Designing a minibinder against ribonuclease VapC

A phenylalanine near the end of a helix was the landmark of the site on ribonuclease VapC from Pleomorphomonadaceae, with leucines and alanines nearby and charged side chains around them. The binder was a helical minibinder of 71 residues. All structures and binding changes described here came from a computational model, and none was observed in an experiment.

Target sequence: MPDRIVHLDTNVFIAAFETADGPGYAARRLLTAAENARLRIVTSELTLSEVLVGPLRRGDDALAALYRSILVSREGFAVAPIDRAVLEAAAQLRAGHGTLRLPDAIHRATADLSTCTAVATADLRLPLAAGQRRIDLDDAAVTAFLDPPP

Starting binder sequence: MEDFEKMTAKELKEYFKKNPKKFKKYKKKLLKKFRKEGRDSLVKVVEKFFGGDLKYIDKYKPPFLMLIMRL

Co-folded model of the target and the binder:
């Protein structure tokens, strides 16, 4: 199989680090798979801004420090900049999808421009490009993605 | 290794109260790993989440699990 490059939306990180139950476990499995080089992760720099809101409101310095530490580009894990190409692609997506909000468009544009073949998200309504598959945040969906039948 | 995902925060605290050497071992392994990788910010995070009094497990079970899963 070609390299598996998976885009993770903000809600995946929040689930992984803040939710003890099923979606949290599924998200943690995806992040662990990346650490084991079973897939590569792409997310947007926008993710950092979005995950920090909660901890900053609560004064949760420990969780804020964790997010800042994890959301750094490294082998197999890219935090993509919000550059001009991303912004132009996001505008194009919104022109074609009248209900697509700007943050979702930036994440989707990032996935497209980074050649992601899959998008992990808790949002079942998110439109995907042709050739992108959705990974729902549930244990069966993650298992099917990581360990497909022969 | 225990399946920590299936434990409640209360059960996890009780497990490490009964197994304090394992808690210290996990902390030591994480610090060694992140120091080797040059991840100084994560070293500081591990020092915070793996404090000796176990009180952060109640608040920080998912982050604690994410750190442990790096081993």

The binder met the target mainly through its third and fourth helices. Each variant was made from the best design so far, called the parent, and compared with it. Changes always refer to the binder.

E5I replaced a loop glutamate that lay against the target's Tyr25 and formed a salt bridge with its Arg28. Versus the parent, this variant was predicted to be the weaker binder, and it was dropped. It could not be placed reliably on the target. Isoleucine cannot pair with arginine, so the lost bridge was a plausible cause.

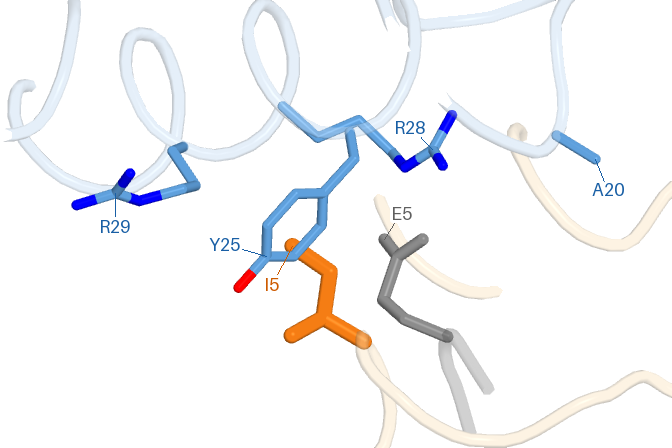
E5I near the target's Tyr25 and Arg28, with the old side chain gray, the new one orange and target residues blue. The close-ups each come from a single predicted structure, whose polar contacts are dashed; the discussion ignores those that don't recur across predictions.

F49Y+K59Y changed a third-helix phenylalanine touching the target's Ala62 and Leu66, and a fourth-helix lysine paired with its Asp60. According to the prediction, the pair made the binder much worse at holding the target, and it was discarded. No dependable complex emerged. A hydroxyl added to a nonpolar contact or the loss of the salt bridge could each have been responsible.

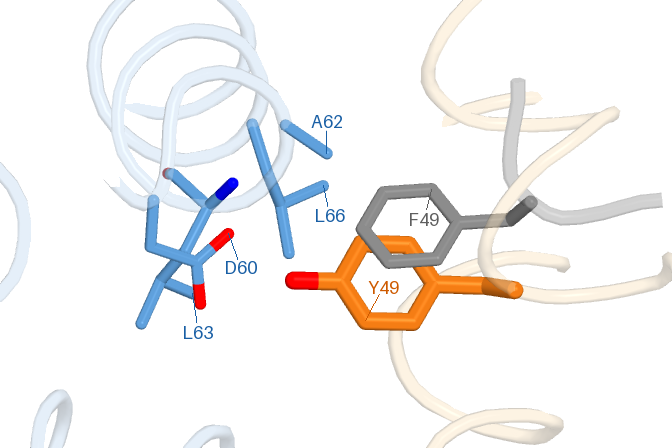
F49Y beside the target's Asp60, Ala62, Leu63 and Leu66.

S41I+L65M+R70Q altered a third-helix serine hydrogen-bonded to the target's Ser69, and two fourth-helix residues: a leucine against the target's Arg28 and an arginine paired with its Glu35. After these changes the binder was predicted to bind more loosely, so the parent stayed. Its position on the target was uncertain. Losing polar pairings may have mattered, but no single change could be blamed.

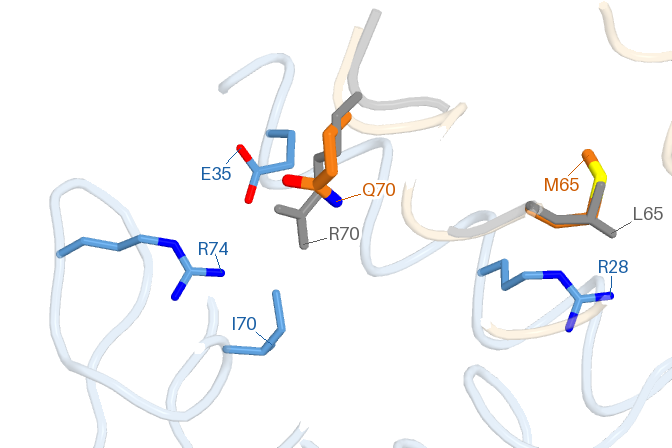
R70Q and L65M with the target's Arg28, Glu35, Ile70 and Arg74.

K48M replaced a third-helix lysine resting on the target's Ala62. This variant was predicted to be a far weaker binder than the parent and was not kept. The model found no convincing placement for it. Methionine ought to preserve such a contact, so the contacts did not explain the loss.

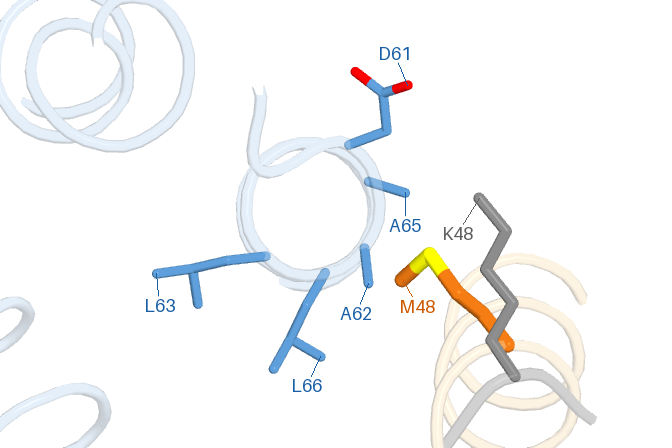
K48M, laid onto the parent's pose, near the target's Ala62, Ala65 and Leu66.

V45S+Y60L+P62W changed a third-helix valine on the target's Ala65 and Leu66, a fourth-helix tyrosine that hydrogen-bonded to its Asp60 and touched its Ala62, and a proline nestled against its Phe17, Glu18, Thr19 and Ala20. Grafting these onto the parent greatly loosened its predicted grip, and they were abandoned. The arrangement of the complex was unresolved. Serine offers less nonpolar surface, leucine has no hydroxyl, and tryptophan may have been too large for the proline's niche.

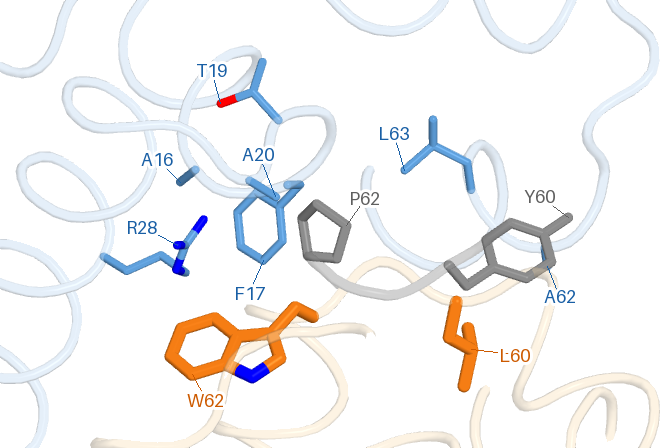
P62W and Y60L with the target's Phe17, Thr19, Ala20 and Ala62.

Y60R changed only the tyrosine contacting the target's Asp60 and Ala62. Versus the parent, the variant was computed to be much the weaker binder, and the tyrosine stayed. No trustworthy pose was obtained. Although arginine can pair with aspartate, it apparently could not replace a rigid ring offering both a flat surface and a well-placed hydroxyl.

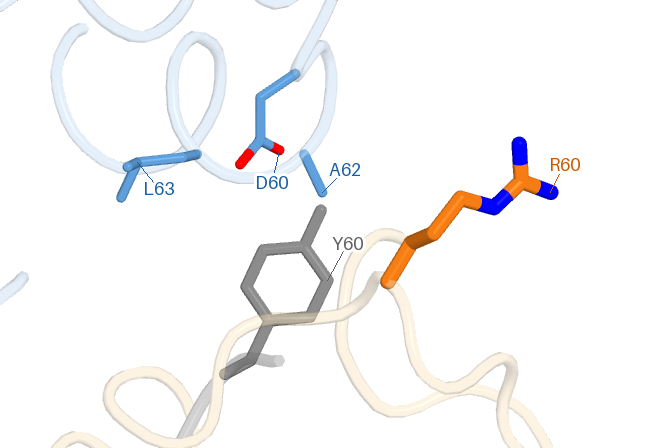
Y60R, laid onto the parent's pose, beside the target's Asp60, Ala62 and Leu63.

F49I+P63A replaced the phenylalanine on the target's Ala62 and Leu66, and a fourth-helix proline on its Phe17 and Leu66. According to the prediction, the pair made the binder better at holding the target, and this variant became the parent. The binder's Ile49 had no consistent target contact, and its Ala63 only grazed the proline's former partners. Smaller side chains may have let the helices settle more comfortably, or alanine may have suited the helix better, but the two changes were not separated.

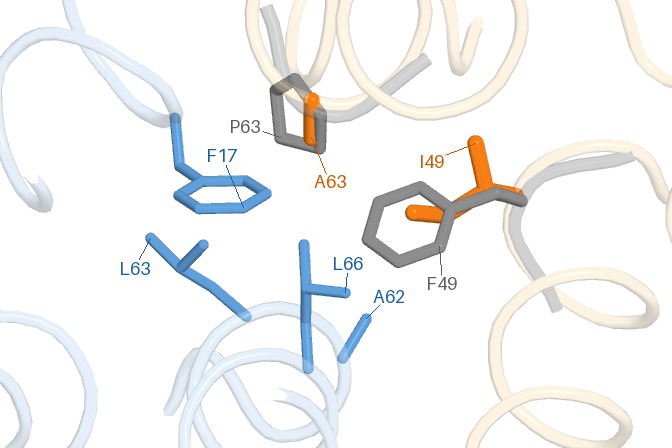
P63A and F49I with the target's Phe17, Ala62, Leu63 and Leu66.

S41T+K48M changed the serine bonded to the target's Ser69 and the lysine on its Ala62. After these changes the binder was expected to bind more loosely, and neither was retained. The binder's Thr41 touched the target's Ala65 and Ser69 without the hydrogen bond, while its Met48 still reached Ala62. The missing bond may have contributed, though K48M alone had already been unfavorable in the earlier parent.

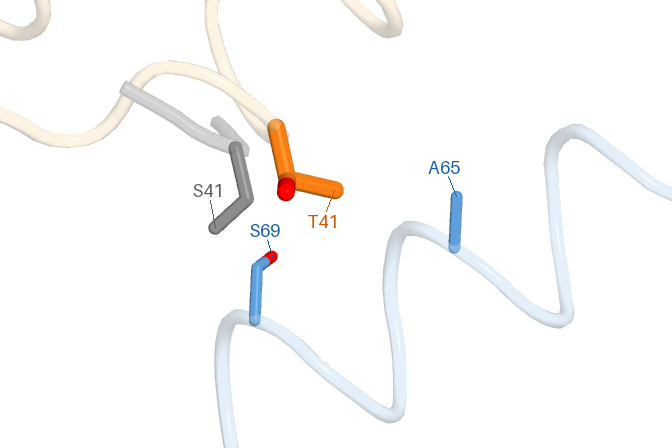
S41T next to the target's Ala65 and Ser69.

V45N+A63E replaced the valine on the target's Ala65 and Leu66, and the alanine in light contact with its Phe17 and Leu66. The variant was predicted to be a far weaker binder than the parent and was set aside. Its position on the target could not be established. Both changes brought polar groups toward a hydrophobic patch, where shedding their water would probably have been costly.

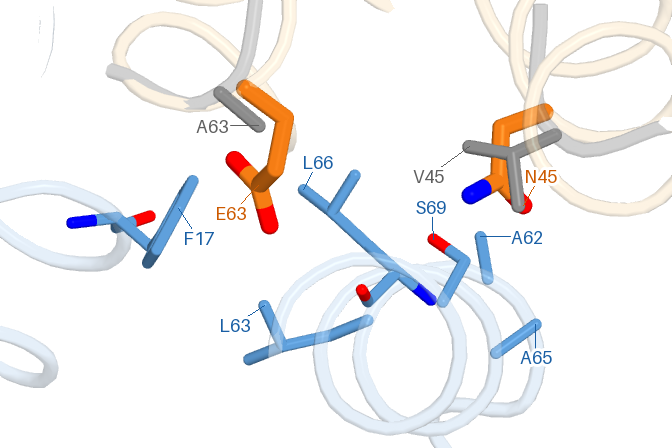
V45N and A63E among the target's Phe17, Ala62, Ala65 and Leu66.

M69K changed a fourth-helix methionine that, in this parent, leaned on the target's Arg28. Grafting it onto the parent left the predicted grip about unchanged, so the parent was kept. The lysine put a positive charge near that arginine. The lack of a clear penalty suggested an exposed position, where a flexible side chain and water could soften the repulsion.

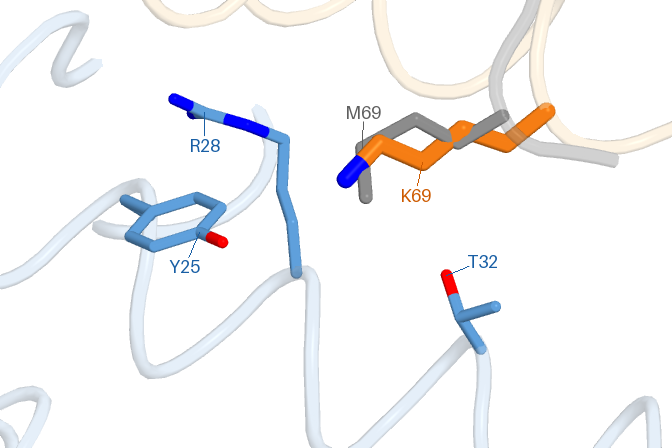
M69K near the target's Tyr25, Arg28 and Thr32.

V45A+M66W changed the valine on the target's Ala65 and Leu66, and a fourth-helix methionine against its Phe17, Arg28 and Leu31. Versus the parent, this was predicted to be about as good a binder, and it was not adopted. Alanine reached only the target's Leu66, while tryptophan kept the methionine's partners and added Ile70. The binder's Ser41 traded its hydrogen bond to the target's Ser69 for simple contact, and its Arg70 lost the bridge to Glu35 but touched Thr32. Gains and losses may have cancelled.

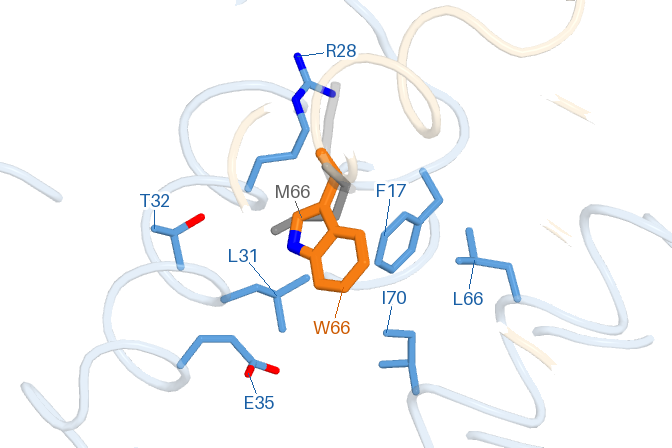
M66W with the target's Phe17, Arg28, Leu31 and Ile70.

Y60W+M66K replaced the tyrosine at the target's Asp60 and Ala62, and the methionine at its Phe17, Arg28 and Leu31. According to the prediction, the pair made the binder much worse at holding the target, and it was rejected. The model could not settle on a complex. Tryptophan lacks the tyrosine's hydroxyl, and lysine would have brought a charge between nonpolar residues and an arginine, so either could have been at fault.

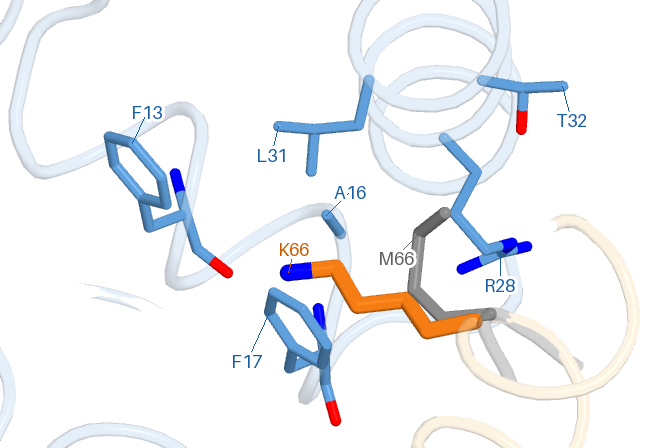
M66K, laid onto the parent's pose, near the target's Phe17, Arg28 and Leu31.

F64M changed a fourth-helix phenylalanine that had no persistent contact with the target. After this change the binder was predicted to bind tighter, and the variant became the parent. Methionine made no lasting target contact either, and the neighboring Leu65 of the binder eased away from the target's Arg28. The contacts did not account for the gain, which may have come from packing within the binder.

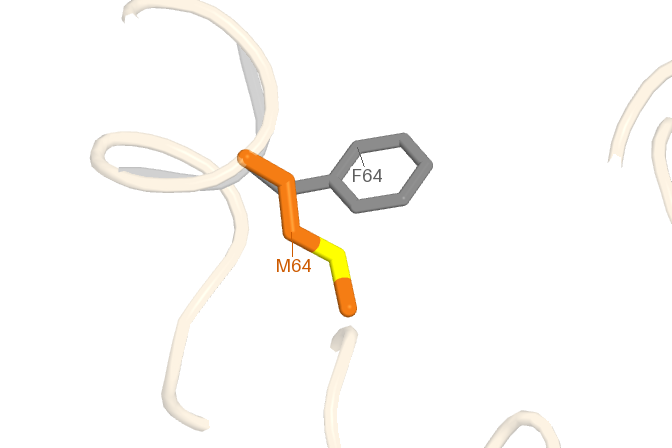
F64M, with no target residue close enough to be drawn.

M66Q+M69Y+R70N changed the methionine on the target's Phe17, Arg28 and Leu31, the methionine on its Arg28, and the arginine that paired with its Glu35 but lay near its Arg74. The variant was predicted to be a stronger binder than the parent, and all three changes were carried forward. The binder's Gln66 kept the old contacts and hydrogen-bonded to the target's Thr32, while its Tyr69 covered Arg28 and Thr32. Its Asn70 still touched the target's Glu35, which now paired with Lys33 from the binder's second helix. The new hydrogen bond, the ring contact and relief of repulsion from Arg74 could all have helped.

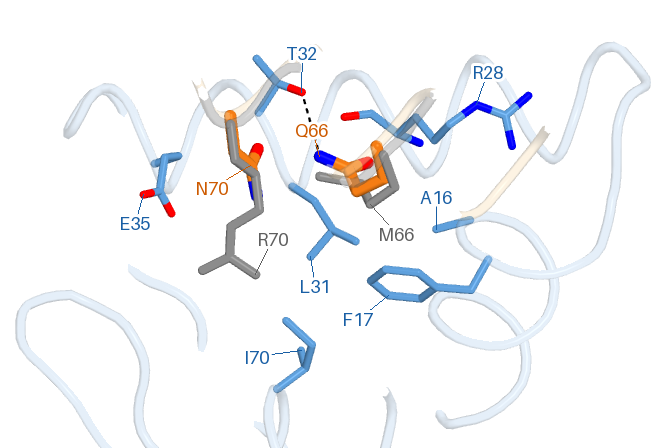
M66Q and R70N with the target's Phe17, Arg28, Leu31, Thr32 and Glu35.

E5Q changed the loop glutamate touching the target's Tyr25 and paired with its Arg28. Grafting it onto the parent loosened the predicted grip, so the glutamate remained. Glutamine kept the Tyr25 contact but made only a neutral hydrogen bond to Arg28. The binder's Tyr69 lost the target's Arg28 and Thr32, although its Asn70 gained a hydrogen bond to Thr32. Since glutamine is nearly the same shape as glutamate, this result, together with E5I, pointed to the importance of the charge.

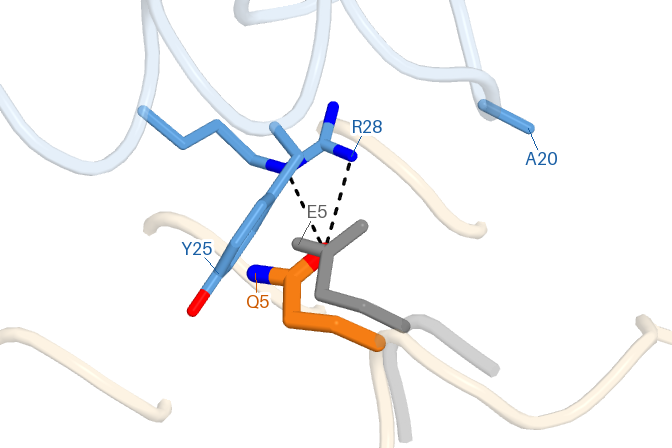
E5Q beside the target's Ala20, Tyr25 and Arg28.

L65M+Q66S replaced a leucine just brushing the target's Arg28, and the glutamine that touched its Phe17, Arg28 and Leu31 and bonded to Thr32. Versus the parent, this variant was modelled as the weaker binder, and it went no further. Methionine remained marginal. Serine hydrogen-bonded to the backbone of the target's Ala16 and still touched Phe17 and Arg28, but missed Leu31 and Thr32, and the binder's Tyr69 again lost its contacts. Serine was perhaps too short, though its effect was not isolated.

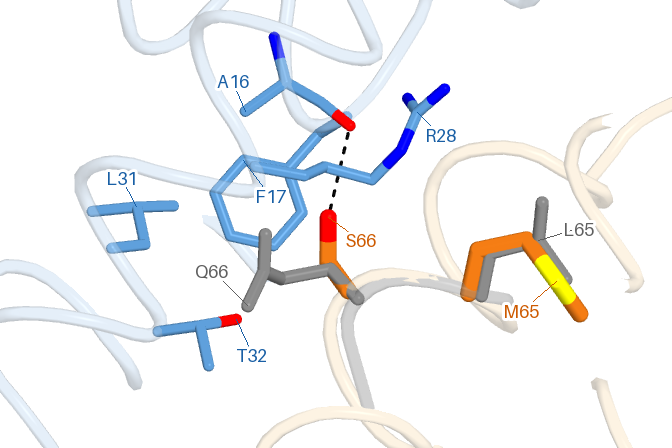
Q66S and L65M with the target's Ala16, Phe17, Arg28, Leu31 and Thr32.

E5D+P62A+L67E changed the glutamate at the target's Tyr25 and Arg28, the proline against its Phe17 through Ala20, and a fourth-helix leucine skimming its Leu66. According to the prediction, the set made the binder much worse at holding the target, and it was dropped. No credible bound structure resulted. A shorter reach toward Arg28, loss of the proline ring and a charge beside a leucine were all possible causes.

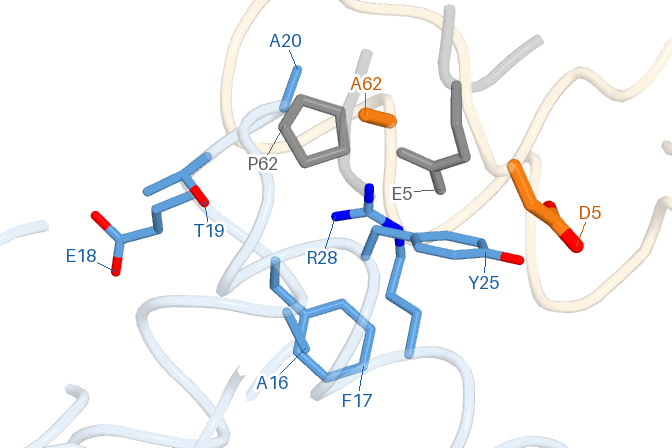
P62A and E5D with the target's Phe17, Thr19, Ala20, Tyr25 and Arg28.

P62G changed only the proline that fitted against the target's Phe17, Glu18, Thr19 and Ala20. After this change the binder was predicted to bind more loosely, and the proline was kept. Glycine made only faint contact with the target's Ala16, Phe17, Thr19 and Arg28. The binder's Lys61 came to touch the target's Ala20, while its Tyr69 lost Thr32. The proline ring probably supplied both a close fit and backbone rigidity.

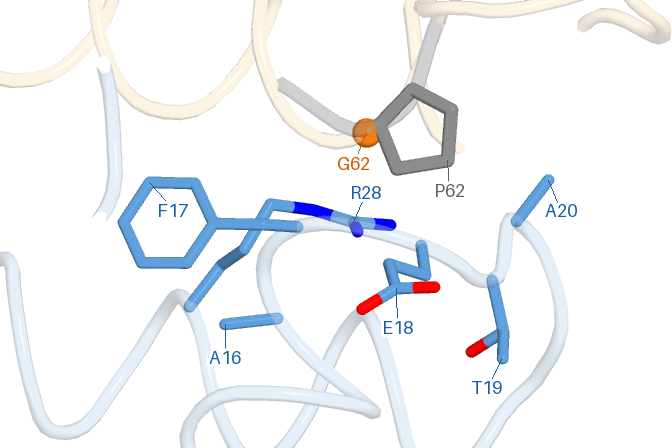
P62G near the target's Ala16, Phe17, Thr19, Ala20 and Arg28.

The best design overall carried F49I+P63A+F64M+M66Q+M69Y+R70N and was predicted to bind far better than the starting design. Its interface was modelled with confidence and included a backbone-to-backbone hydrogen bond between the binder's Ala63 and the target's Phe17.

Final binder sequence: MEDFEKMTAKELKEYFKKNPKKFKKYKKKLLKKFRKEGRDSLVKVVEKIFGGDLKYIDKYKPAMLQLIYNL

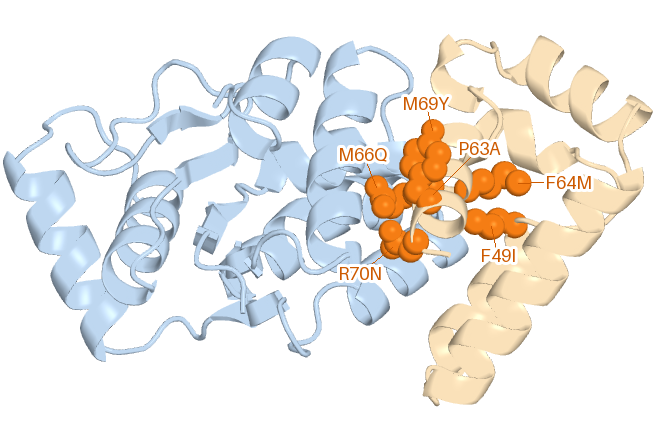
The whole final complex, with the target pale blue, the binder pale orange and side chains that differ from the start as orange spheres.

The predictions favored a binder that fitted compact side chains against the target's Phe17 and Leu66 and met the surrounding polar residues with suitable partners. Single changes gave the clearest support to glutamate at binder position 5, facing the target's Arg28; tyrosine at 60, facing Asp60; proline at 62, beside Phe17; and lysine at 48, for reasons that stayed unclear. Methionine was preferred to phenylalanine at 64, away from direct contact.

Combined changes gave more tentative support to serine at binder position 41, lysine at 59, small nonpolar residues at 45 and 63, and isoleucine at 49. Position 66 seemed to suit an uncharged side chain long enough to reach the target's Leu31, with glutamine also bonding to Thr32, alongside tyrosine at 69 and asparagine at 70. The changes to avoid, on these predictions, were removing the charge at 5, replacing the tyrosine at 60 or the proline at 62, and introducing polar groups at 45 and 63 or a positive charge at 66.